Student: The target is a metallopeptidase family protein from a Chloroflexota bacterium, possibly just one domain of it. Its sequence is MDPLEEIERVEQLTEEALRGLPEPLRSAAQELLVTVSHKPGVDLYGEFYGLPKGIEGGLGEPPPEVTLYAATLLADFPDAEALRREVRRTLIHEIGHYLGLSEEDLHARGLE

The starting minibinder is GELEETLTYPGGISISVRATWDEDDPDLDEQVLIIASIKFPDGVQIIVVPAPKGEVEEAFEKVVEQAKAQLERELAQ

A model of the two together, with the target as the first chain:
């Protein structure tokens, strides 16, 4: 698949997931830069980079960022429905890091 | 109802800002999502900004400027 098509497919699923987030994730997503990156060779579906919510950065600090890795996601989830579920799951997981939520906290809220 | 703006830059870079809402619904306090996509050859950055429906045109202009500012920051890296 063309890298641009891979980025576009994951972008569309990411936007779909963003529109459907429950609180507190919906409000948190508005404070983040959400990036879909085509970067083969990364053994990650997503990543959070930056200061967690409630910790102020200095002047010139970049906004906190959640990245989804399109090449990795598509390699592991070629099935369209599985990809949609994993994009949503990955997005929730990384926004959870921004909020300081553990894996246990996400699981307890039914957000897996 | 809808608003859309696309800005094209050299090097395969573009900004797309979009907002859609139901014009027939009279609730002007309904939140409308304004979504900006900053597309690069190797990825896309997404910014989501809510606005009340009655303020969406003004908010849309601000999001266009926010997306331009984000692109400038990326190009400065």
């Amino acid at each position: 698949m063309d890298p641009l098509e891979e980025i576009e497919r994951v972008e569309q699923l990411t936007e779909e997931a963003l529109r459907g987030l429950p609180e507190p994730l919906r409000s948190a997503a508005q404070e983040l830069l959400v990036t879909v990156s085509h970067k083969p060779g990364v053994d990650l579906y997503g990543e959070f980079y930056g200061l967690p919510k409630g910790i102020e950065g200095g002047l010139g600090e970049p906004p906190p960022e959640v990245t989804l890795y399109a090449a990795t996601l598509l390699a592991d989830f070629p099935d369209a429905e599985a990809l949609r579920r994993e994009v949503r799951r990955t997005l929730i997981h990384e926004i959870g890091h921004y909020l300081g939520l553990s894996e246990e906290d996400l699981h307890a809220r039914g957000l897996e | 109802g809808e608003l859309e703006e696309t800005l094209t830059y050299p090097g395969g870079i573009s900004i797309s800002v979009r907002a859609t809402w139901d014009e027939d619904d009279p609730d002007l306090d309904e939140q409308v999502l304004i979504i900006a996509s900053i597309k690069f050859p190797d990825g896309v950055q997404i910014i989501v900004v809510p606005a009340p429906k009655g303020e969406v045109e003004e908010a849309f202009e601000k999001v266009v400027e926010q997306a331009k500012a984000q692109l400038e920051r990326e190009l400065a890296q």

Where does it sit?

Tutor: Its fourth strand pairs with the target strand around V34 and V36, and its sheet lies against a neighbouring target helix. All the structures here are predicted, and the binding outcomes are computed from them rather than measured.

Student: What's E74T, in the binder's helix, likely to do to binding?

Tutor: Likely enhance it. Neither glutamate nor threonine keeps a steady contact with the target, so the contacts don't explain the gain. E74T is carried forward.

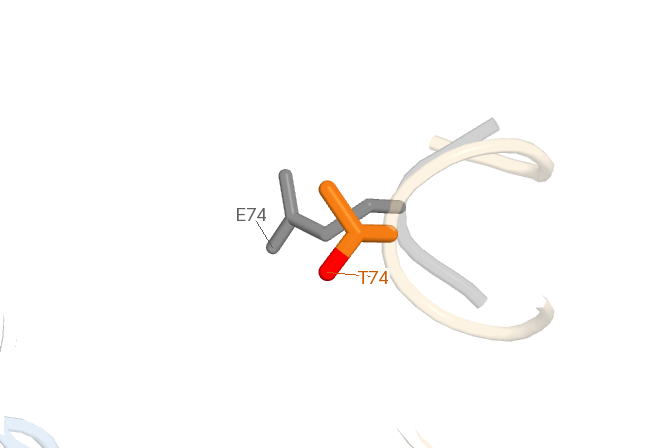
E74T, with no target residue near enough to draw; close-ups show the old side chain in gray, the new in orange and target residues in blue. The close-ups each come from a single predicted structure, whose polar contacts are dashed; the text counts only contacts that most of the models share.

Student: What's the likely effect of Q45R, on the fourth strand?

Tutor: Likely a large loss in binding. Both side chains rest against target L33, but neighbouring contacts shift: binder V44 leaves target V36, and binder S37 loses its hydrogen bond to target E15. The long, charged arginine may unsettle the fit.

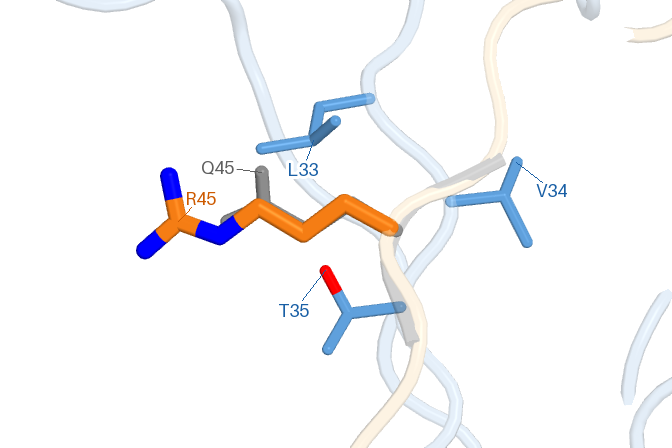
Q45R with target L33, V34 and T35.

Student: Is the D42P variant predicted to bind more strongly than the best design so far?

Tutor: No, much more weakly. This loop position keeps its backbone hydrogen bond to target H38, though binder I47 loses touch with target L33. Proline's rigidity may strain the turn into the pairing strand.

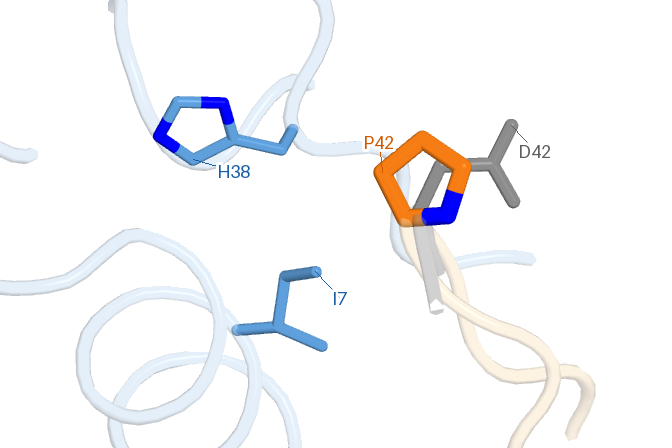
D42P with target I7 and H38.

Student: What's R18K, on the second strand, likely to do to binding?

Tutor: Likely nothing. Arginine forms a salt bridge with target E15 but also sits near the positive target R19. Lysine does neither steadily, so perhaps the attraction and repulsion roughly cancel.

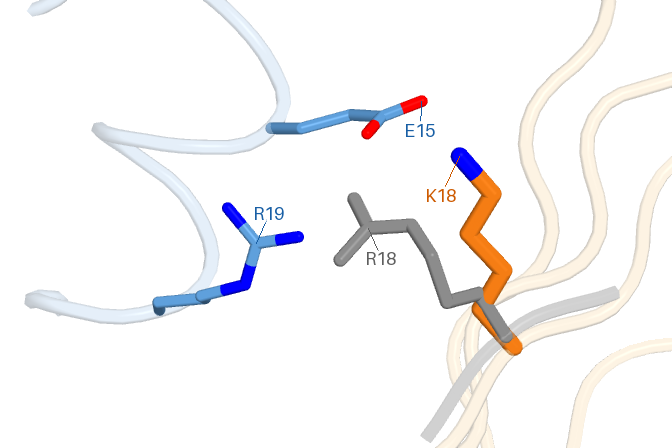
R18K with target E15 and R19.

Student: What's the likely effect of V44F, on the fourth strand?

Tutor: Likely a large loss in binding. Valine nestles among target I7, E11 and V36. Phenylalanine keeps the backbone bond to V36 but trades I7 for E15, and binder S37 loses its hydrogen bond to target E11. The ring is probably too bulky.

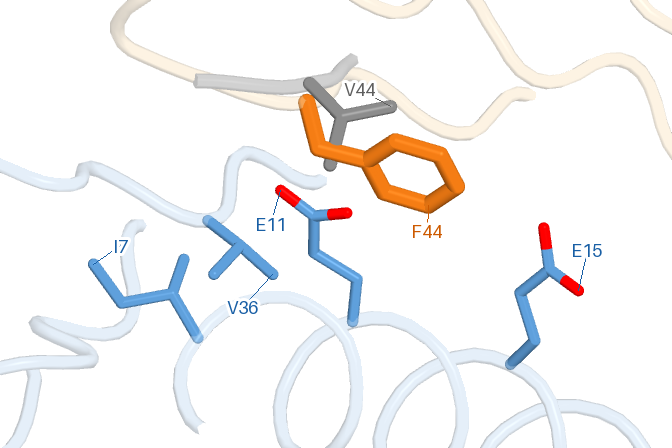
V44F with target I7, E11, E15 and V36.

Student: Is I46Q, further along that strand, predicted to bind more strongly than the best design so far?

Tutor: No, much more weakly. Isoleucine lies against target T14 and V34. Glutamine retains V34, backbone bond included, but loses T14. A polar amide probably suits this largely nonpolar patch poorly.

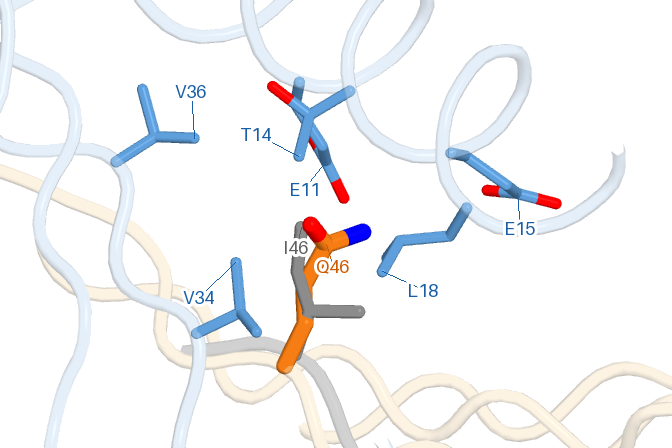
I46Q with target T14, V34 and surrounding residues.

Student: What's I46A likely to do to binding?

Tutor: Likely diminish it greatly. The backbone bond to target V34 survives, but alanine reaches neither T14 nor V34 with its side chain. Together with glutamine, this suggests the position needs both size and nonpolar character.

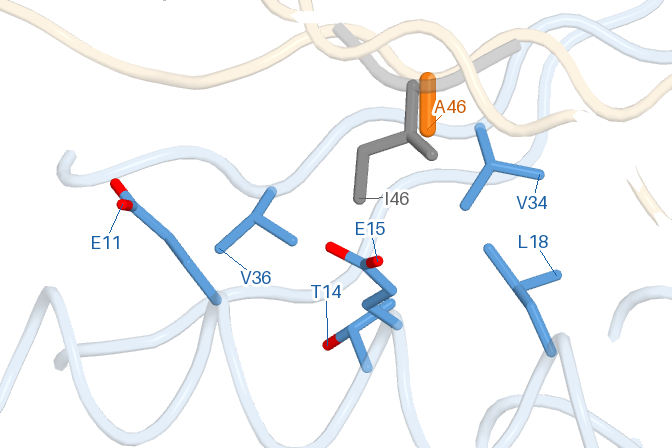
I46A with target T14, V34 and surrounding residues.

Student: What's the likely effect of V44Y?

Tutor: Likely a large loss in binding. The binder adopts a different pose, with tyrosine against target L4 and I7 and its backbone bond to V36 gone. Again, an aromatic ring seems too large for valine's place.

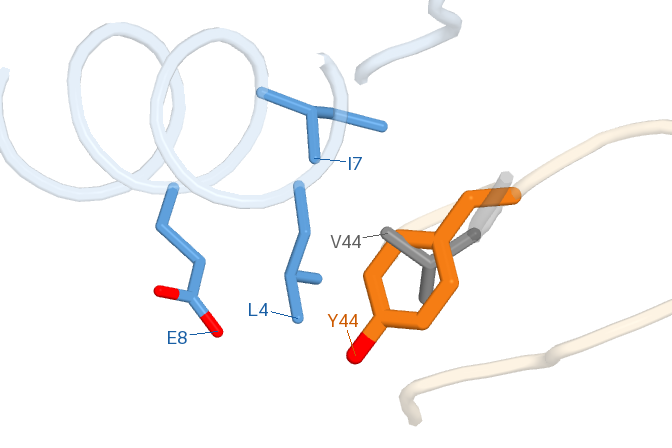
V44Y with target L4, I7 and E8, the old binder laid onto the new pose.

Student: Is P50E, late in the fourth strand, predicted to bind more strongly than the best design so far?

Tutor: Yes, more strongly. Proline only leans on target Q30. Glutamate adds a backbone hydrogen bond to Q30 and both packing and a salt bridge with target R26, despite the nearby negative E23. Binder V48 also settles against target A29 and Q30. Proline has no backbone NH to donate, so replacing it may be what helps. P50E joins E74T.

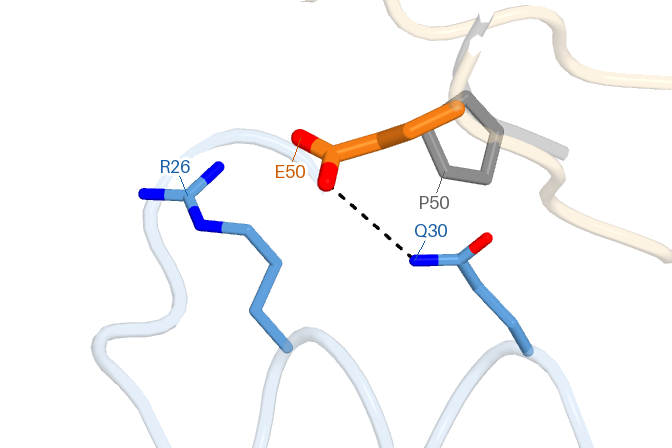
P50E with target R26 and Q30.

Student: What's G43Y, early in that strand, likely to do to binding?

Tutor: Likely nothing. Glycine only grazes target I7, V36 and S37, while tyrosine lies against target T35 and S37. There seems to be room for a ring, but no reward.

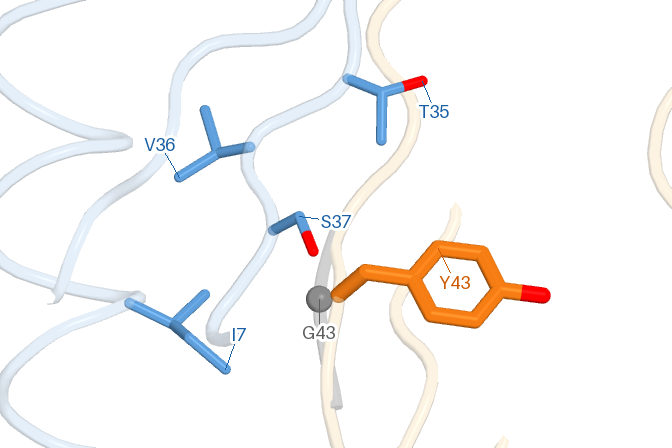
G43Y with target I7, T35, V36 and S37.

Student: What's the likely effect of S37N, on the binder's third strand?

Tutor: Likely no real change. Serine hydrogen-bonds to target E11 and E15. Asparagine keeps only E11, and binder K39 loses its salt bridge to that residue. These polar links may add little, since water competes for them.

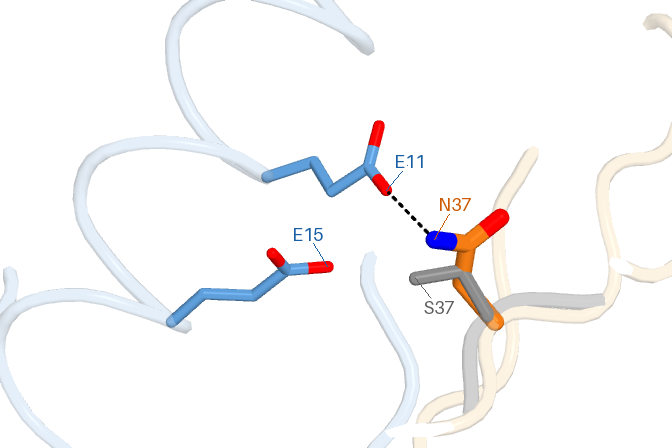
S37N with target E11 and E15.

Student: Is E50W predicted to bind more strongly than the best design so far?

Tutor: No, about equally. Tryptophan gives up the salt bridge but lies against target L18, R26 and Q30 and keeps the backbone bond to Q30. The negative charge therefore looks dispensable, though added packing may compensate.

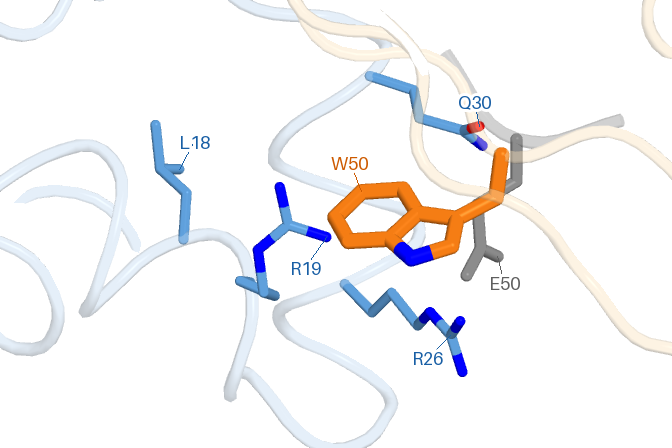
E50W with target L18, R19, R26 and Q30.

Student: What's R18Y likely to do to binding?

Tutor: Likely nothing. Tyrosine drops the salt bridge to target E15 and only brushes target R19. As with lysine, losing that bridge has no apparent cost.

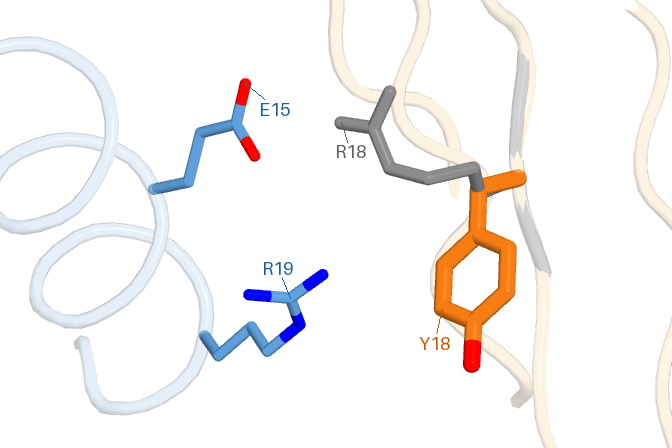
R18Y with target E15 and R19.

Student: What's the likely effect of R18L?

Tutor: Likely no real change. Leucine makes no lasting target contact, while elsewhere binder R73 meets target P62. Charged, aromatic and aliphatic side chains fare alike, suggesting position 18 is peripheral.

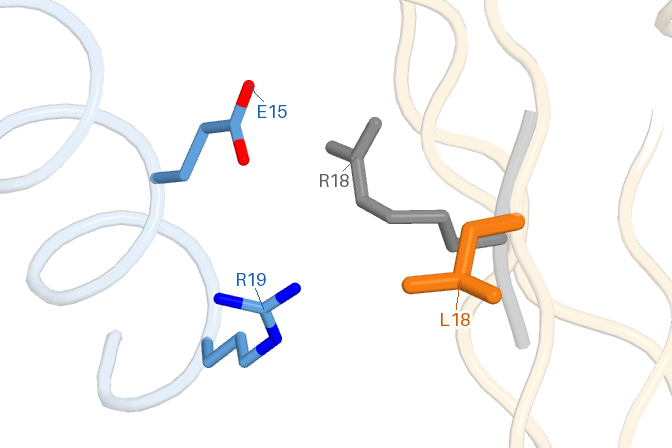
R18L with target E15 and R19.

Student: Is L33G, on the binder's third strand, predicted to bind more strongly than the best design so far?

Tutor: No, about equally. Glycine gives up leucine's contact with target R19, and binder V48 loses target L18 and Q30. That packing apparently contributes little.

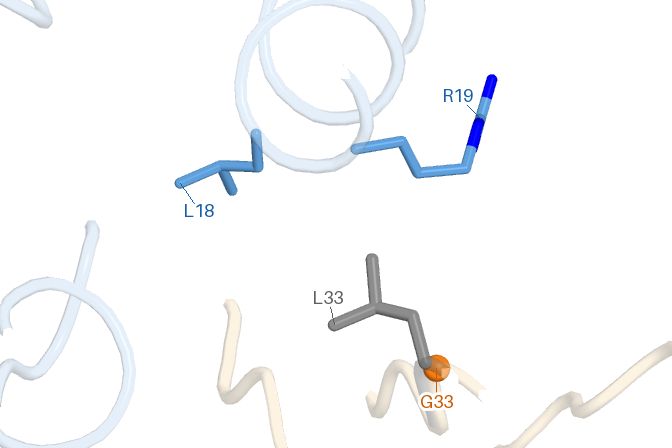
Binder L33G with target L18 and R19.

Student: What's V44A likely to do to binding?

Tutor: Likely nothing. Alanine loses side-chain contact with target I7 and V36, but keeps E11 and the backbone bond to V36. Binder I46 shifts from target V34 toward E11 and E15. Position 44 seems to tolerate shrinking far better than growing.

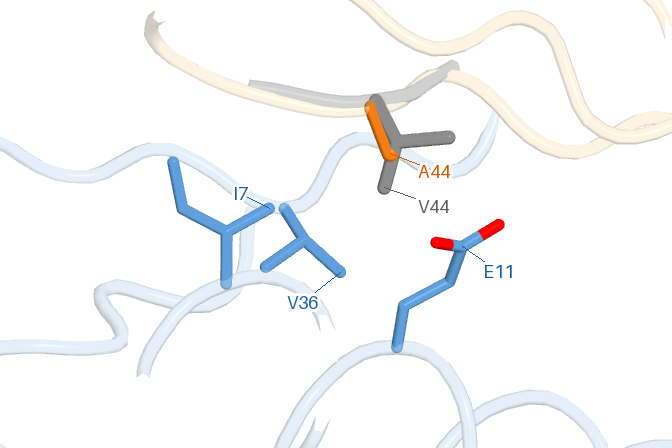
V44A with target I7, E11 and V36.

Student: What's the likely effect of E50D?

Tutor: Likely no real change. Aspartate keeps the salt bridge to target R26 and the backbone bond to Q30, and gains another hydrogen bond to Q30. Glutamate, tryptophan and aspartate all share that backbone bond, which may explain their advantage over proline.

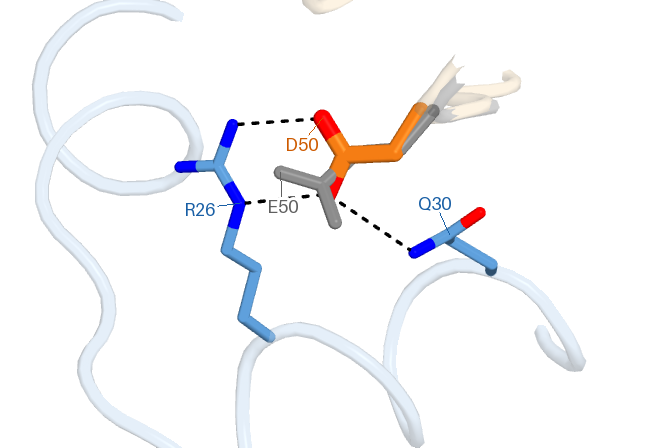
E50D with target R26 and Q30.

Student: Is R73F, in the binder's helix, predicted to bind more strongly than the best design so far?

Tutor: No, about equally. Arginine skims target P63, while phenylalanine rests on P62. Aromatic rings often pair well with proline, but this loop contact seems too marginal to matter.

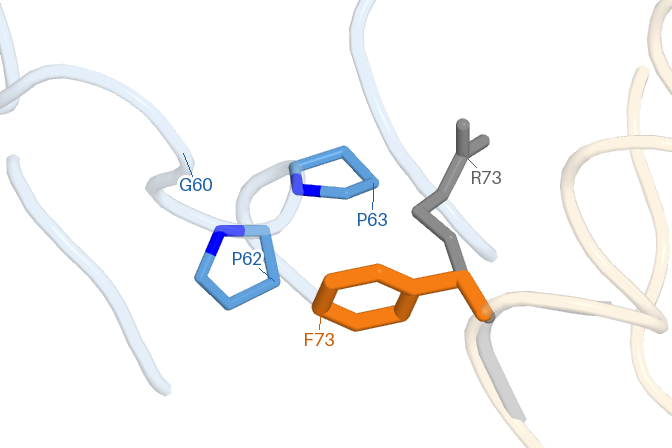
R73F with target G60, P62 and P63.

Student: Which design comes out best overall?

Tutor: P50E/E74T, which is predicted to bind far better than the start, with a confidently modelled interface. Its sequence is GELEETLTYPGGISISVRATWDEDDPDLDEQVLIIASIKFPDGVQIIVVEAPKGEVEEAFEKVVEQAKAQLERTLAQ

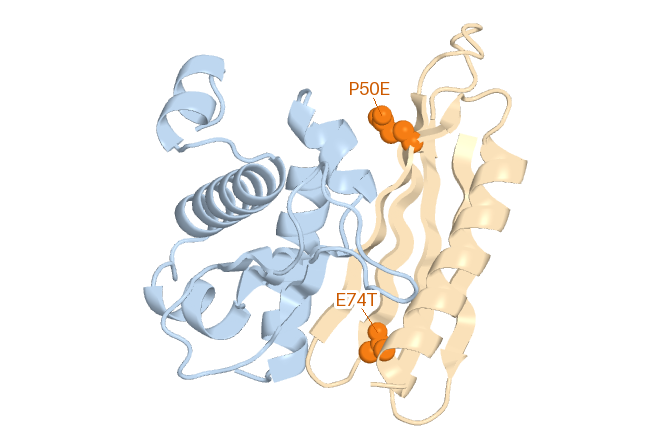
The final complex, with the target pale blue, the binder pale orange and the side chains that differ from the start as orange spheres.

Student: So what does this target want from a binder?

Tutor: The predictions favor a strand paired along the target's own, with backbone bonds from binder positions 42, 44 and 46 to target H38, V36 and V34. They favor a small nonpolar side chain at 44, valine or alanine, and a larger one, isoleucine, at 46. At 50 they favor a residue whose backbone can bond to target Q30, whether acidic or aromatic. Threonine is preferred to glutamate at 74, for unclear reasons, while binder positions 18, 33, 37, 43 and 73 tolerate the mutations tried. The predictions argue against proline at 42 or 50, aromatic rings at 44, arginine at 45, and a small or polar side chain at 46.